Mutating a minibinder against a Corynebacterium HxlR-type protein

An arginine stood out at this site, on a loop just ahead of a helix, with acidic and aromatic binder side chains gathered around it. It belonged to the target, an HTH hxlR-type domain-containing protein from Corynebacterium. All structures and binding effects described here were computed predictions, and none was measured.

The target sequence: MSSRQRSWARRYDPFDRTCPSRGLLNSVGDKWTILIILALEQRPLRYGRIEEIVDGISQKMLTQRLRTMTADGLIERWAYEEIPPRVEYELTDLGRSLLPVAQALVDWVADNYATVEEHHR

The starting minibinder, 77 residues long: MIIILSIDQIVELSDEEFEFYYDYYFQTNVDYAIERIRETVDPGDYELYDELLEIYLSLIKEAAEELAEEREEERNA

Co-folded model of the target and the binder:
Amino acid sequence: MSSRQRSWARRYDPFDRTCPSRGLLNSVGDKWTILIILALEQRPLRYGRIEEIVDGISQKMLTQRLRTMTADGLIERWAYEEIPPRVEYELTDLGRSLLPVAQALVDWVADNYATVEEHHR
Amino acid sequence: MIIILSIDQIVELSDEEFEFYYDYYFQTNVDYAIERIRETVDPGDYELYDELLEIYLSLIKEAAEELAEEREEERNA
Repeated sequence: MSSRQRSWARRYDPFDRTCPSRGLLNSVGDKWTILIILALEQRPLRYGRIEEIVDGISQKMLTQRLRTMTADGLIERWAYEEIPPRVEYELTDLGRSLLPVAQALVDWVADNYATVEEHHR
Repeated sequence: MIIILSIDQIVELSDEEFEFYYDYYFQTNVDYAIERIRETVDPGDYELYDELLEIYLSLIKEAAEELAEEREEERNA
């Protein structure tokens, strides 16, 4: 009985659609958020560089995701006082804690894509 | 469009410095556009918000590309 009840179910139940954590789950489960997290693994990056790495993301989507991820505390926006002004995005400690999860998701897709495609035939 | 540096200043930037400026110019104008949209669009009207944001993004991208083209022309003159 106790092994069937997960500790998170008492505070934030992902199977309850009224749970306030559903918004965060939806956000971090988004492919663009996952790819942006991975793109920022090595160093802070400017907007245009993230856009280049995350091939196919629209400027609308990138703008919206960076604003949401900043508001959620997954990334930090750094504006440096210099000429010209310089802005970069960096993973926070919270955002960096998501790296293993993001990598595991992408790895699963890479490992299982061919099997999934076999089912589409 | 919000003007941050003059064309004379932009021409003097290195290519790397201009890449940072281009991003800053783009993002500053997007932030301004978002505030204008929020002042005029009801909070729950997500479709209208998205449509206006798309239009502003297209205009800002065009302005930023024109800025890059003008810099290249002035540098090569």

That arginine was R46. The binder's second helix ran past it and the neighboring target residue Y47, reaching as far as target R67. The third helix faced the target helix bearing Q59, K60 and Q64, while the binder's N-terminal region met a target loop containing P84 and P85. Each design was made from the best design so far and compared with it.

The first design combined R38D in helix 2 with K61Q in helix 3, and predicted affinity was about the same. Binder R38 had sat near the like charge of target R67, whereas the aspartate made no steady contact. The glutamine turned a glancing approach to target Q59 into a hydrogen bond. Both looked chemically sensible, but they brought no net gain and were not kept.

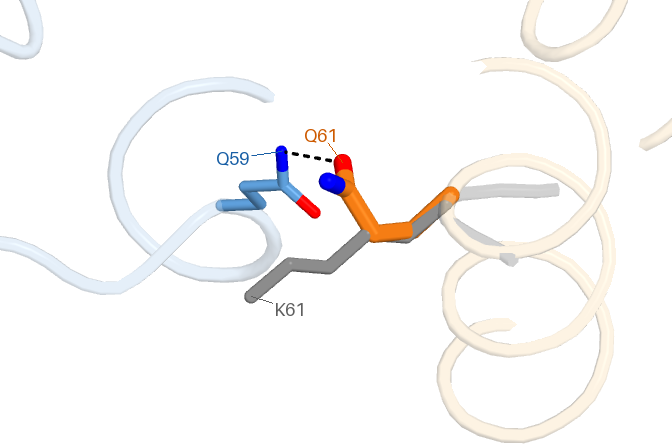
K61Q beside target Q59, with the old side chain in gray, the new one in orange and the target's residues in blue. These views use one predicted model apiece and draw its polar contacts as dashes; the discussion ignores those that don't recur across predictions.

D31N, in helix 2, made the binder far less likely to bind, by the model. The aspartate had formed a salt bridge with target R67, and with asparagine the binder could not be placed reliably. Since the two side chains are nearly the same size, the lost negative charge was the probable cause.

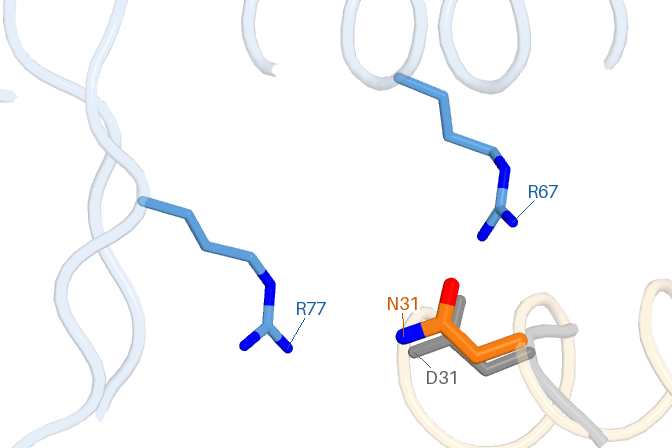
D31N overlaid on the earlier pose, with target R67 and R77.

For D50E with L53N, both in helix 3, the predicted effect was strongly negative. Binder D50 had only grazed target K60 and Q64, while L53 had rested against that glutamine. No dependable complex emerged. A polar replacement for the leucine may have disturbed packing, but the two mutations could not be separated.

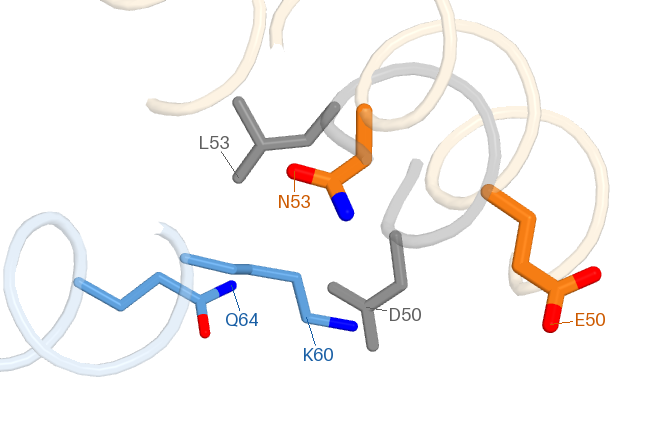
L53N and D50E overlaid on the earlier pose, with target K60 and Q64.

Also in helix 3, Y49N gave much lower predicted affinity. The tyrosine had made no lasting contact with the target, so the contacts did not explain why the binding mode became uncertain. Its ring may have supported the binder's own fold.

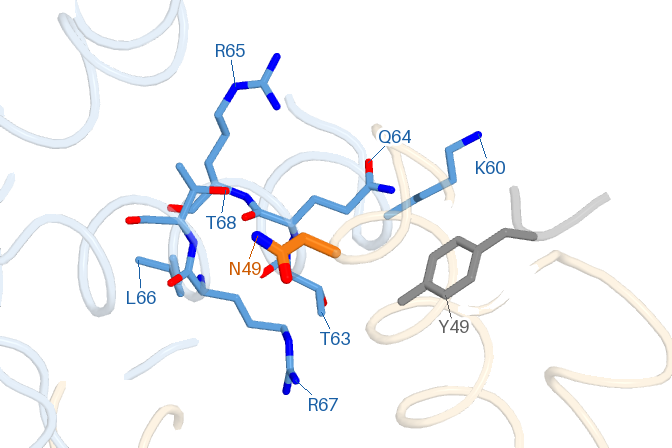
Y49N overlaid on the earlier pose, with target K60 and T63 through T68.

L13Q, in the loop before helix 2, had a large negative predicted effect. The leucine had lain against target P84, and the glutamine variant had no well-defined position on the target. A proline ring offers a nonpolar surface, which presumably suited leucine better than an amide.

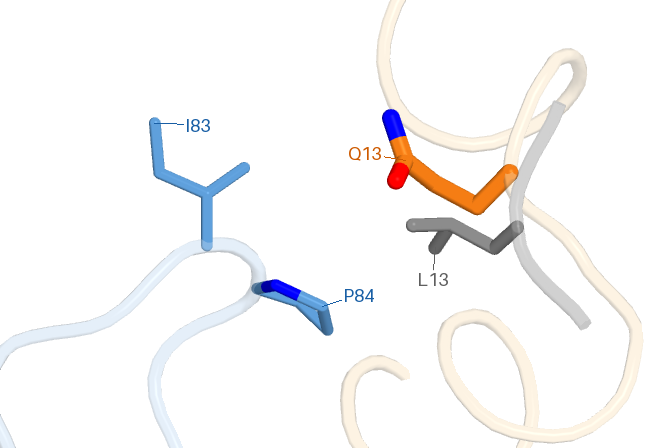
L13Q overlaid on the earlier pose, with target I83 and P84.

Pairing L53S with K61Y in helix 3 left predicted affinity essentially unchanged. Serine gave up the leucine's contact with target Q64, while tyrosine leaned on target Q59, which the lysine had hardly reached. Binder I3 and Y21 picked up target P85, and binder Y24 lost target V87. Gains and losses may have balanced, and leucine at 53 was dispensable in this pairing.

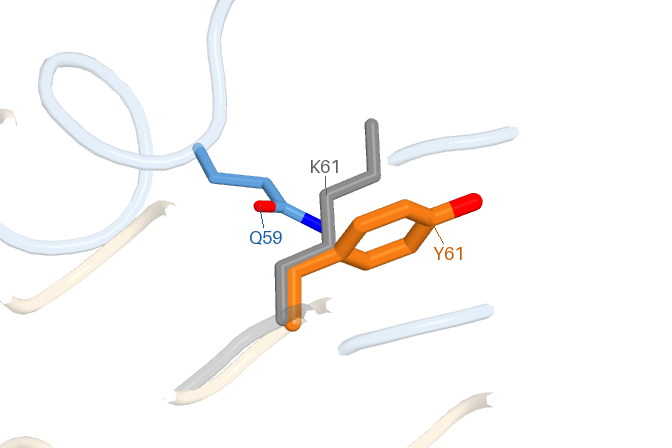
K61Y next to target Q59.

With D23F in helix 2, the model found binding far less likely. The aspartate had nestled against target R46 and Y47, forming a salt bridge with the arginine and hydrogen bonds to the backbone of target Y47 and G48. A carboxylate suits the exposed amide groups at the start of a helix. Phenylalanine could supply neither charge nor hydrogen bonds, which probably explained the lack of a convincing complex.

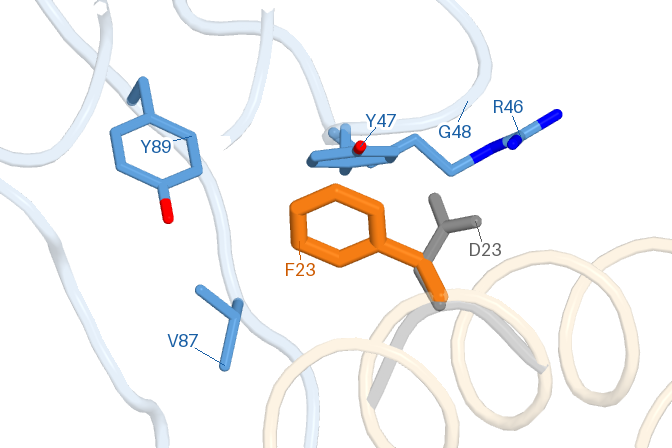
D23F overlaid on the earlier pose, with target R46, Y47, G48, V87 and Y89.

F20N, a turn earlier in the same helix, raised predicted affinity. The phenylalanine had touched target R46, R86 and E88, and asparagine retained only R86. Elsewhere, binder M1 gained target E81, and binder I3 and Y21 gained target P85, although binder D23 lost its hydrogen bond to target Y47 and binder Y24 lost target V87. A smaller polar residue may have fitted this charged patch better than a bulky ring. This replaced the starting sequence as the best design so far.

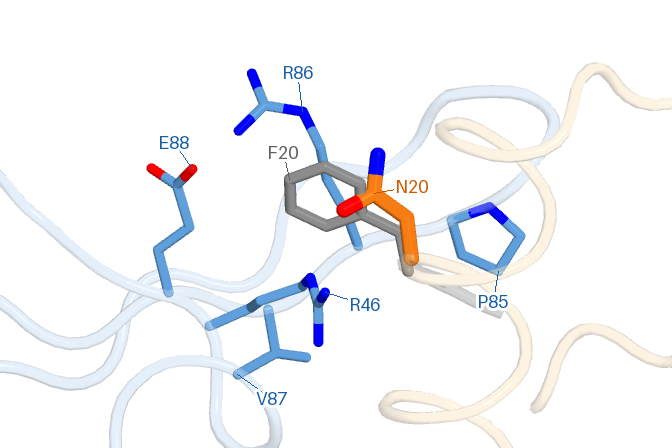
F20N among target R46, P85, R86, V87 and E88.

Adding L5F in the N-terminal loop and L53Y in helix 3 lowered predicted affinity sharply. Binder L5 had been touching target I83 and P84, and binder L53 target K60 and Q64. With both rings present, the binding mode was unresolved. Crowding at either site was a plausible reason.

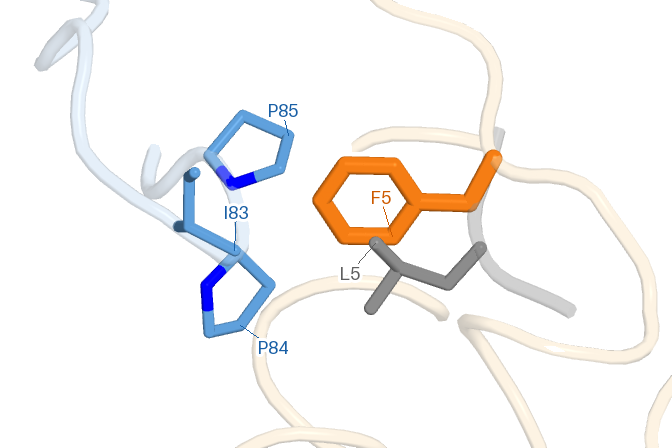
L5F beside target I83, P84 and P85.

The predicted effect of D50W, in helix 3, was neutral. Tryptophan settled against target K60 and Q64, which the aspartate had only brushed, but binder L53 lost contact with those same residues. The ring seemed to take over an existing role, and it was not carried forward.

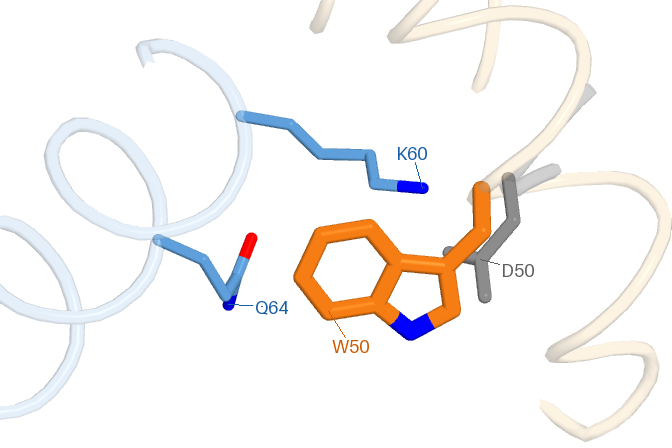
D50W with target K60 and Q64.

F26V, in helix 2, was much less likely to bind, by the model. Phenylalanine had spanned target Y47 and Q59, whereas valine left the tyrosine and scarcely reached the glutamine. A new contact between binder L57 and target Q59 did not compensate. Valine was probably too short to bridge the two target helices.

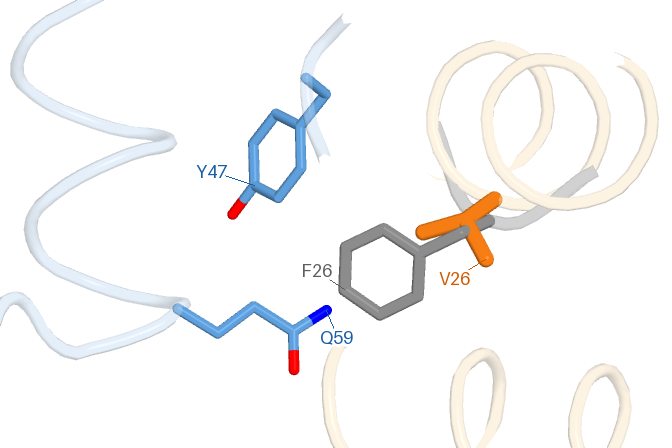
F26V with target Y47 and Q59.

The next design joined L5A in the N-terminal loop to Y24F in helix 2, with a strongly negative predicted effect. Binder L5 had covered target I83 and P84, and binder Y24 target P85, but the variant could not be docked with confidence. Either the trimmed nonpolar surface or the missing hydroxyl could have been responsible.

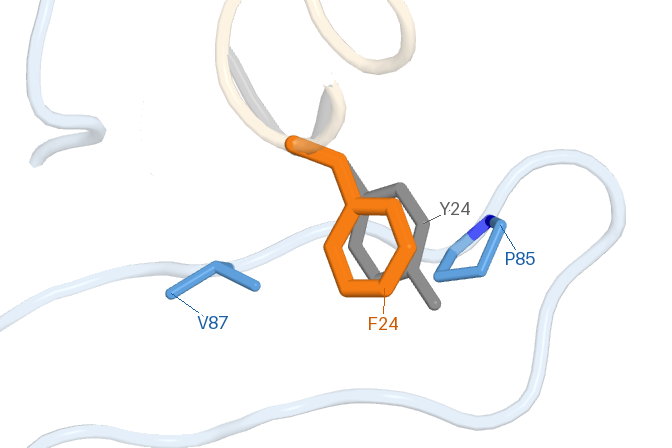
Y24F near target P85 and V87.

Predicted affinity fell steeply with D23L. The aspartate had still held its salt bridge to target R46 and its hydrogen bond to the backbone of target G48, and leucine yielded no trustworthy complex. As leucine is much closer to aspartate in size than phenylalanine is, the two results pointed to lost polar interactions more than to bulk.

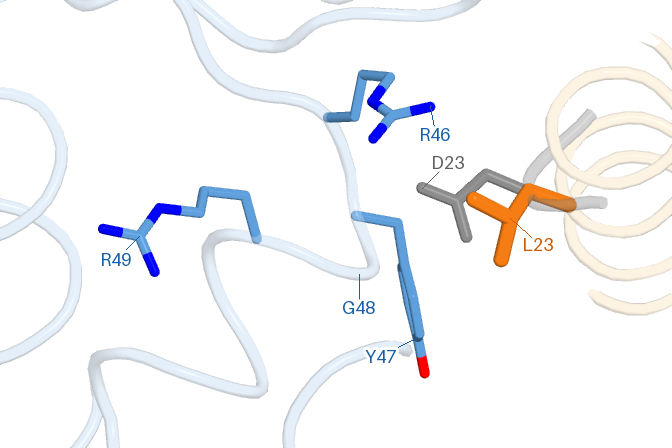
D23L with target R46, Y47, G48 and R49.

Q27V and R38D, both in helix 2, together had a positive predicted effect. Valine stayed against target Y47 but gave up the glutamine's hydrogen bond to target Y89. The aspartate removed a positive charge near target R67 while only skimming that residue. Binder L5 gained target P85 and binder Y24 gained target R86; binder M1 left target E81, and binder D31 lost its salt bridge to target R67. A compact nonpolar neighbor for the tyrosine and reduced repulsion could both have helped. R38D had brought no gain alongside K61Q, but neither mutation was tried alone, so the credit stayed with the pair. Both joined F20N in the best design so far.

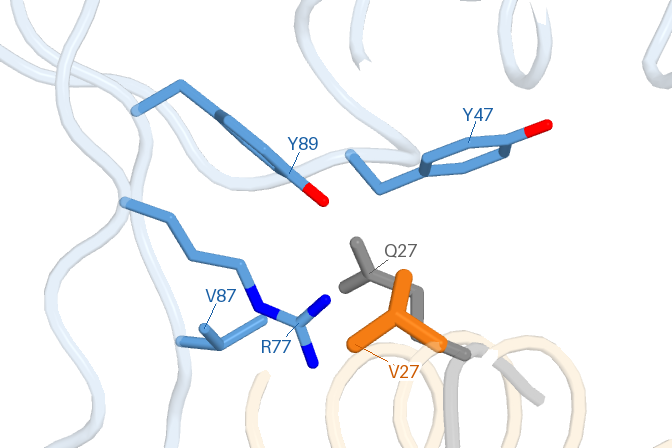
Q27V among target Y47, R77, V87 and Y89.

N20Q left the binder about as likely to bind, by the model. The longer amide kept target R86, reached target R46 and hydrogen-bonded to the backbone of target P84. Meanwhile, packing was lost between binder E19 and target R46, and between binder D23 and target Y47. The exchange appeared even, and asparagine stayed.

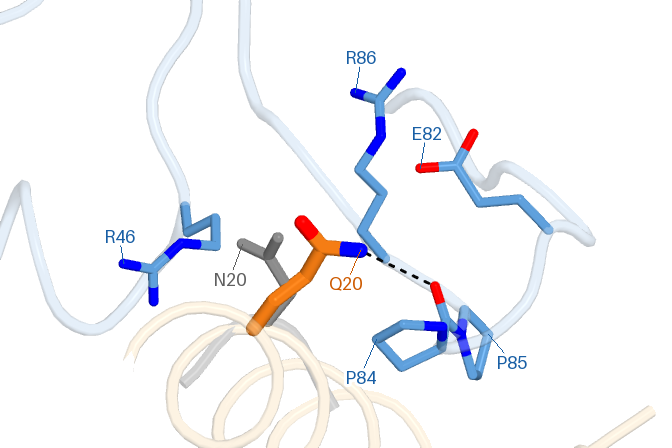
N20Q with target R46, E82, P84, P85 and R86.

Combining L13F in the loop with E17L in helix 2 gave far lower predicted affinity. Both original side chains had rested on target P84, and no reliable arrangement was found after the change. More hydrophobicity around this proline was evidently not enough, perhaps because shape mattered too, though neither mutation could be blamed individually.

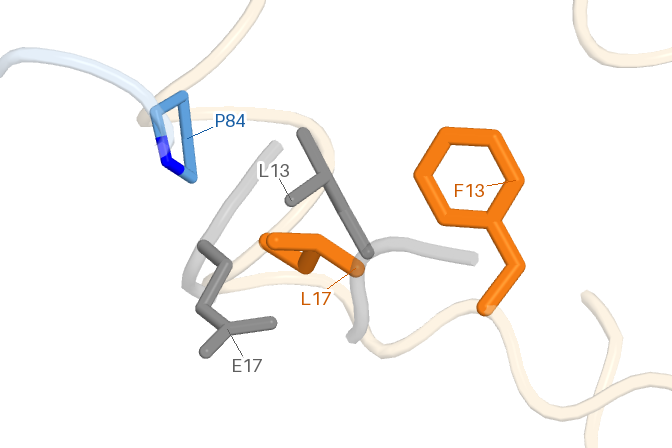
E17L and L13F around target P84.

For Y24E, in helix 2, the predicted effect was large and negative. The tyrosine had lain along target P85 and R86, while the glutamate variant had no settled binding mode. Despite the nearby arginine, an acid apparently could not substitute for the ring's broad surface.

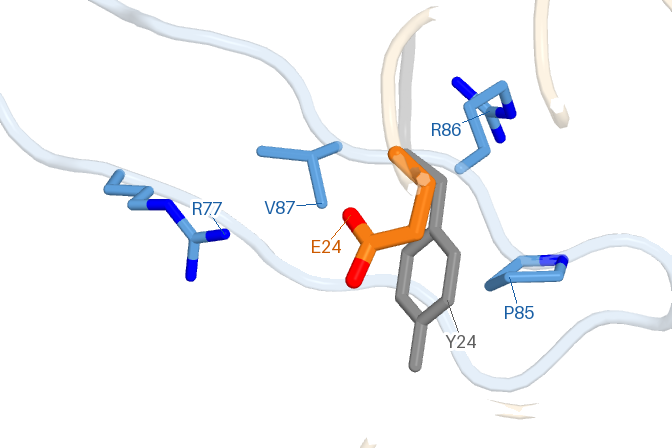
Y24E with target R77, P85, R86 and V87.

F26L lowered predicted affinity. Leucine held on to target Y47 but lost target Q59, even as binder L57 reached that glutamine and binder D50 formed a salt bridge with target K60. The setback was milder than valine's had been, consistent with a position that rewarded the reach of phenylalanine.

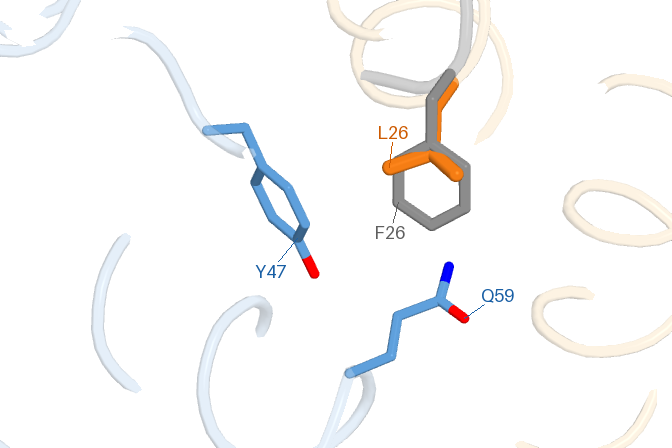
F26L beside target Y47 and Q59.

E19L, in helix 2, made binding more likely, by the model, and was kept. Glutamate had both lain against target R46 and formed a salt bridge with it; leucine preserved only the packing. The contacts alone did not explain the gain. Possibly leucine suited the arginine's aliphatic stem, with binder D23 already answering its charge.

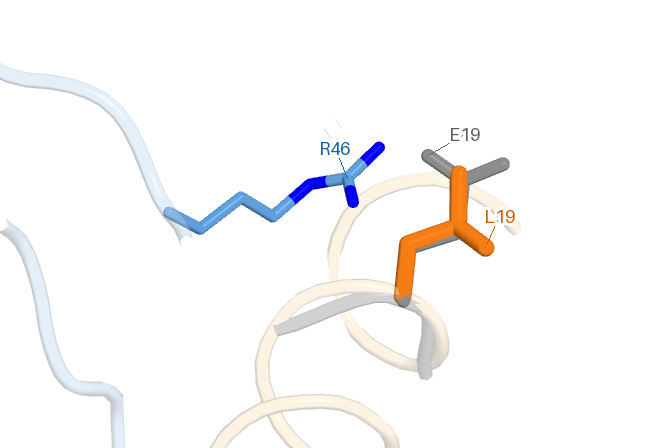
E19L next to target R46.

The best design overall carried E19L, F20N, Q27V and R38D. Its predicted affinity was far higher than that of the starting binder, and its interface was modelled with confidence.

The final sequence: MIIILSIDQIVELSDEEFLNYYDYYFVTNVDYAIERIDETVDPGDYELYDELLEIYLSLIKEAAEELAEEREEERNA

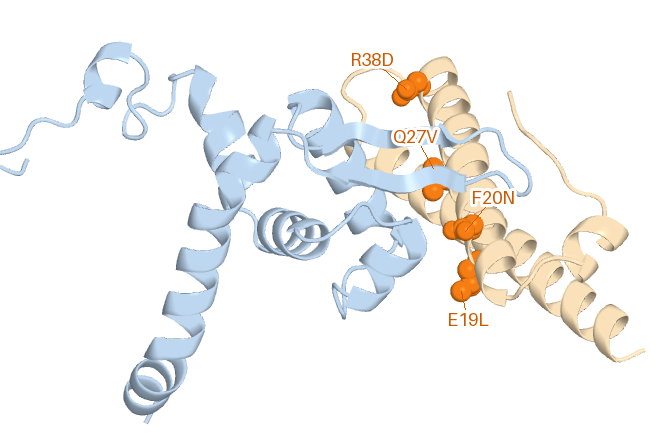
The whole final complex, with the target in pale blue, the binder in pale orange and the side chains that differ from the start as orange spheres.

The predictions favored an interface built mainly on binder helix 2. They called for aspartate at 23, facing target R46 and the backbone of G48, phenylalanine at 26 to span target Y47 and Q59, and tyrosine at 24 along target P85 to V87. They also preferred an acid at binder 31, whose partner in the final model was target R77 instead of R67. Leucines at binder 5 and 13 were best retained against the target's proline loop, although position 5 was only changed in pairs.

Around that core, the model favored a binder with leucine at 19, a polar amide at 20, and valine at 27 together with aspartate at 38. Helix 3 tolerated some changes at 50, 53 and 61 without benefiting from them. The changes to avoid, by these predictions, were removing the charge at binder 23 or 31, shortening 26, putting glutamate at 24 or a polar residue at 13, and treating binder Y49 as expendable because it lacked a steady target contact.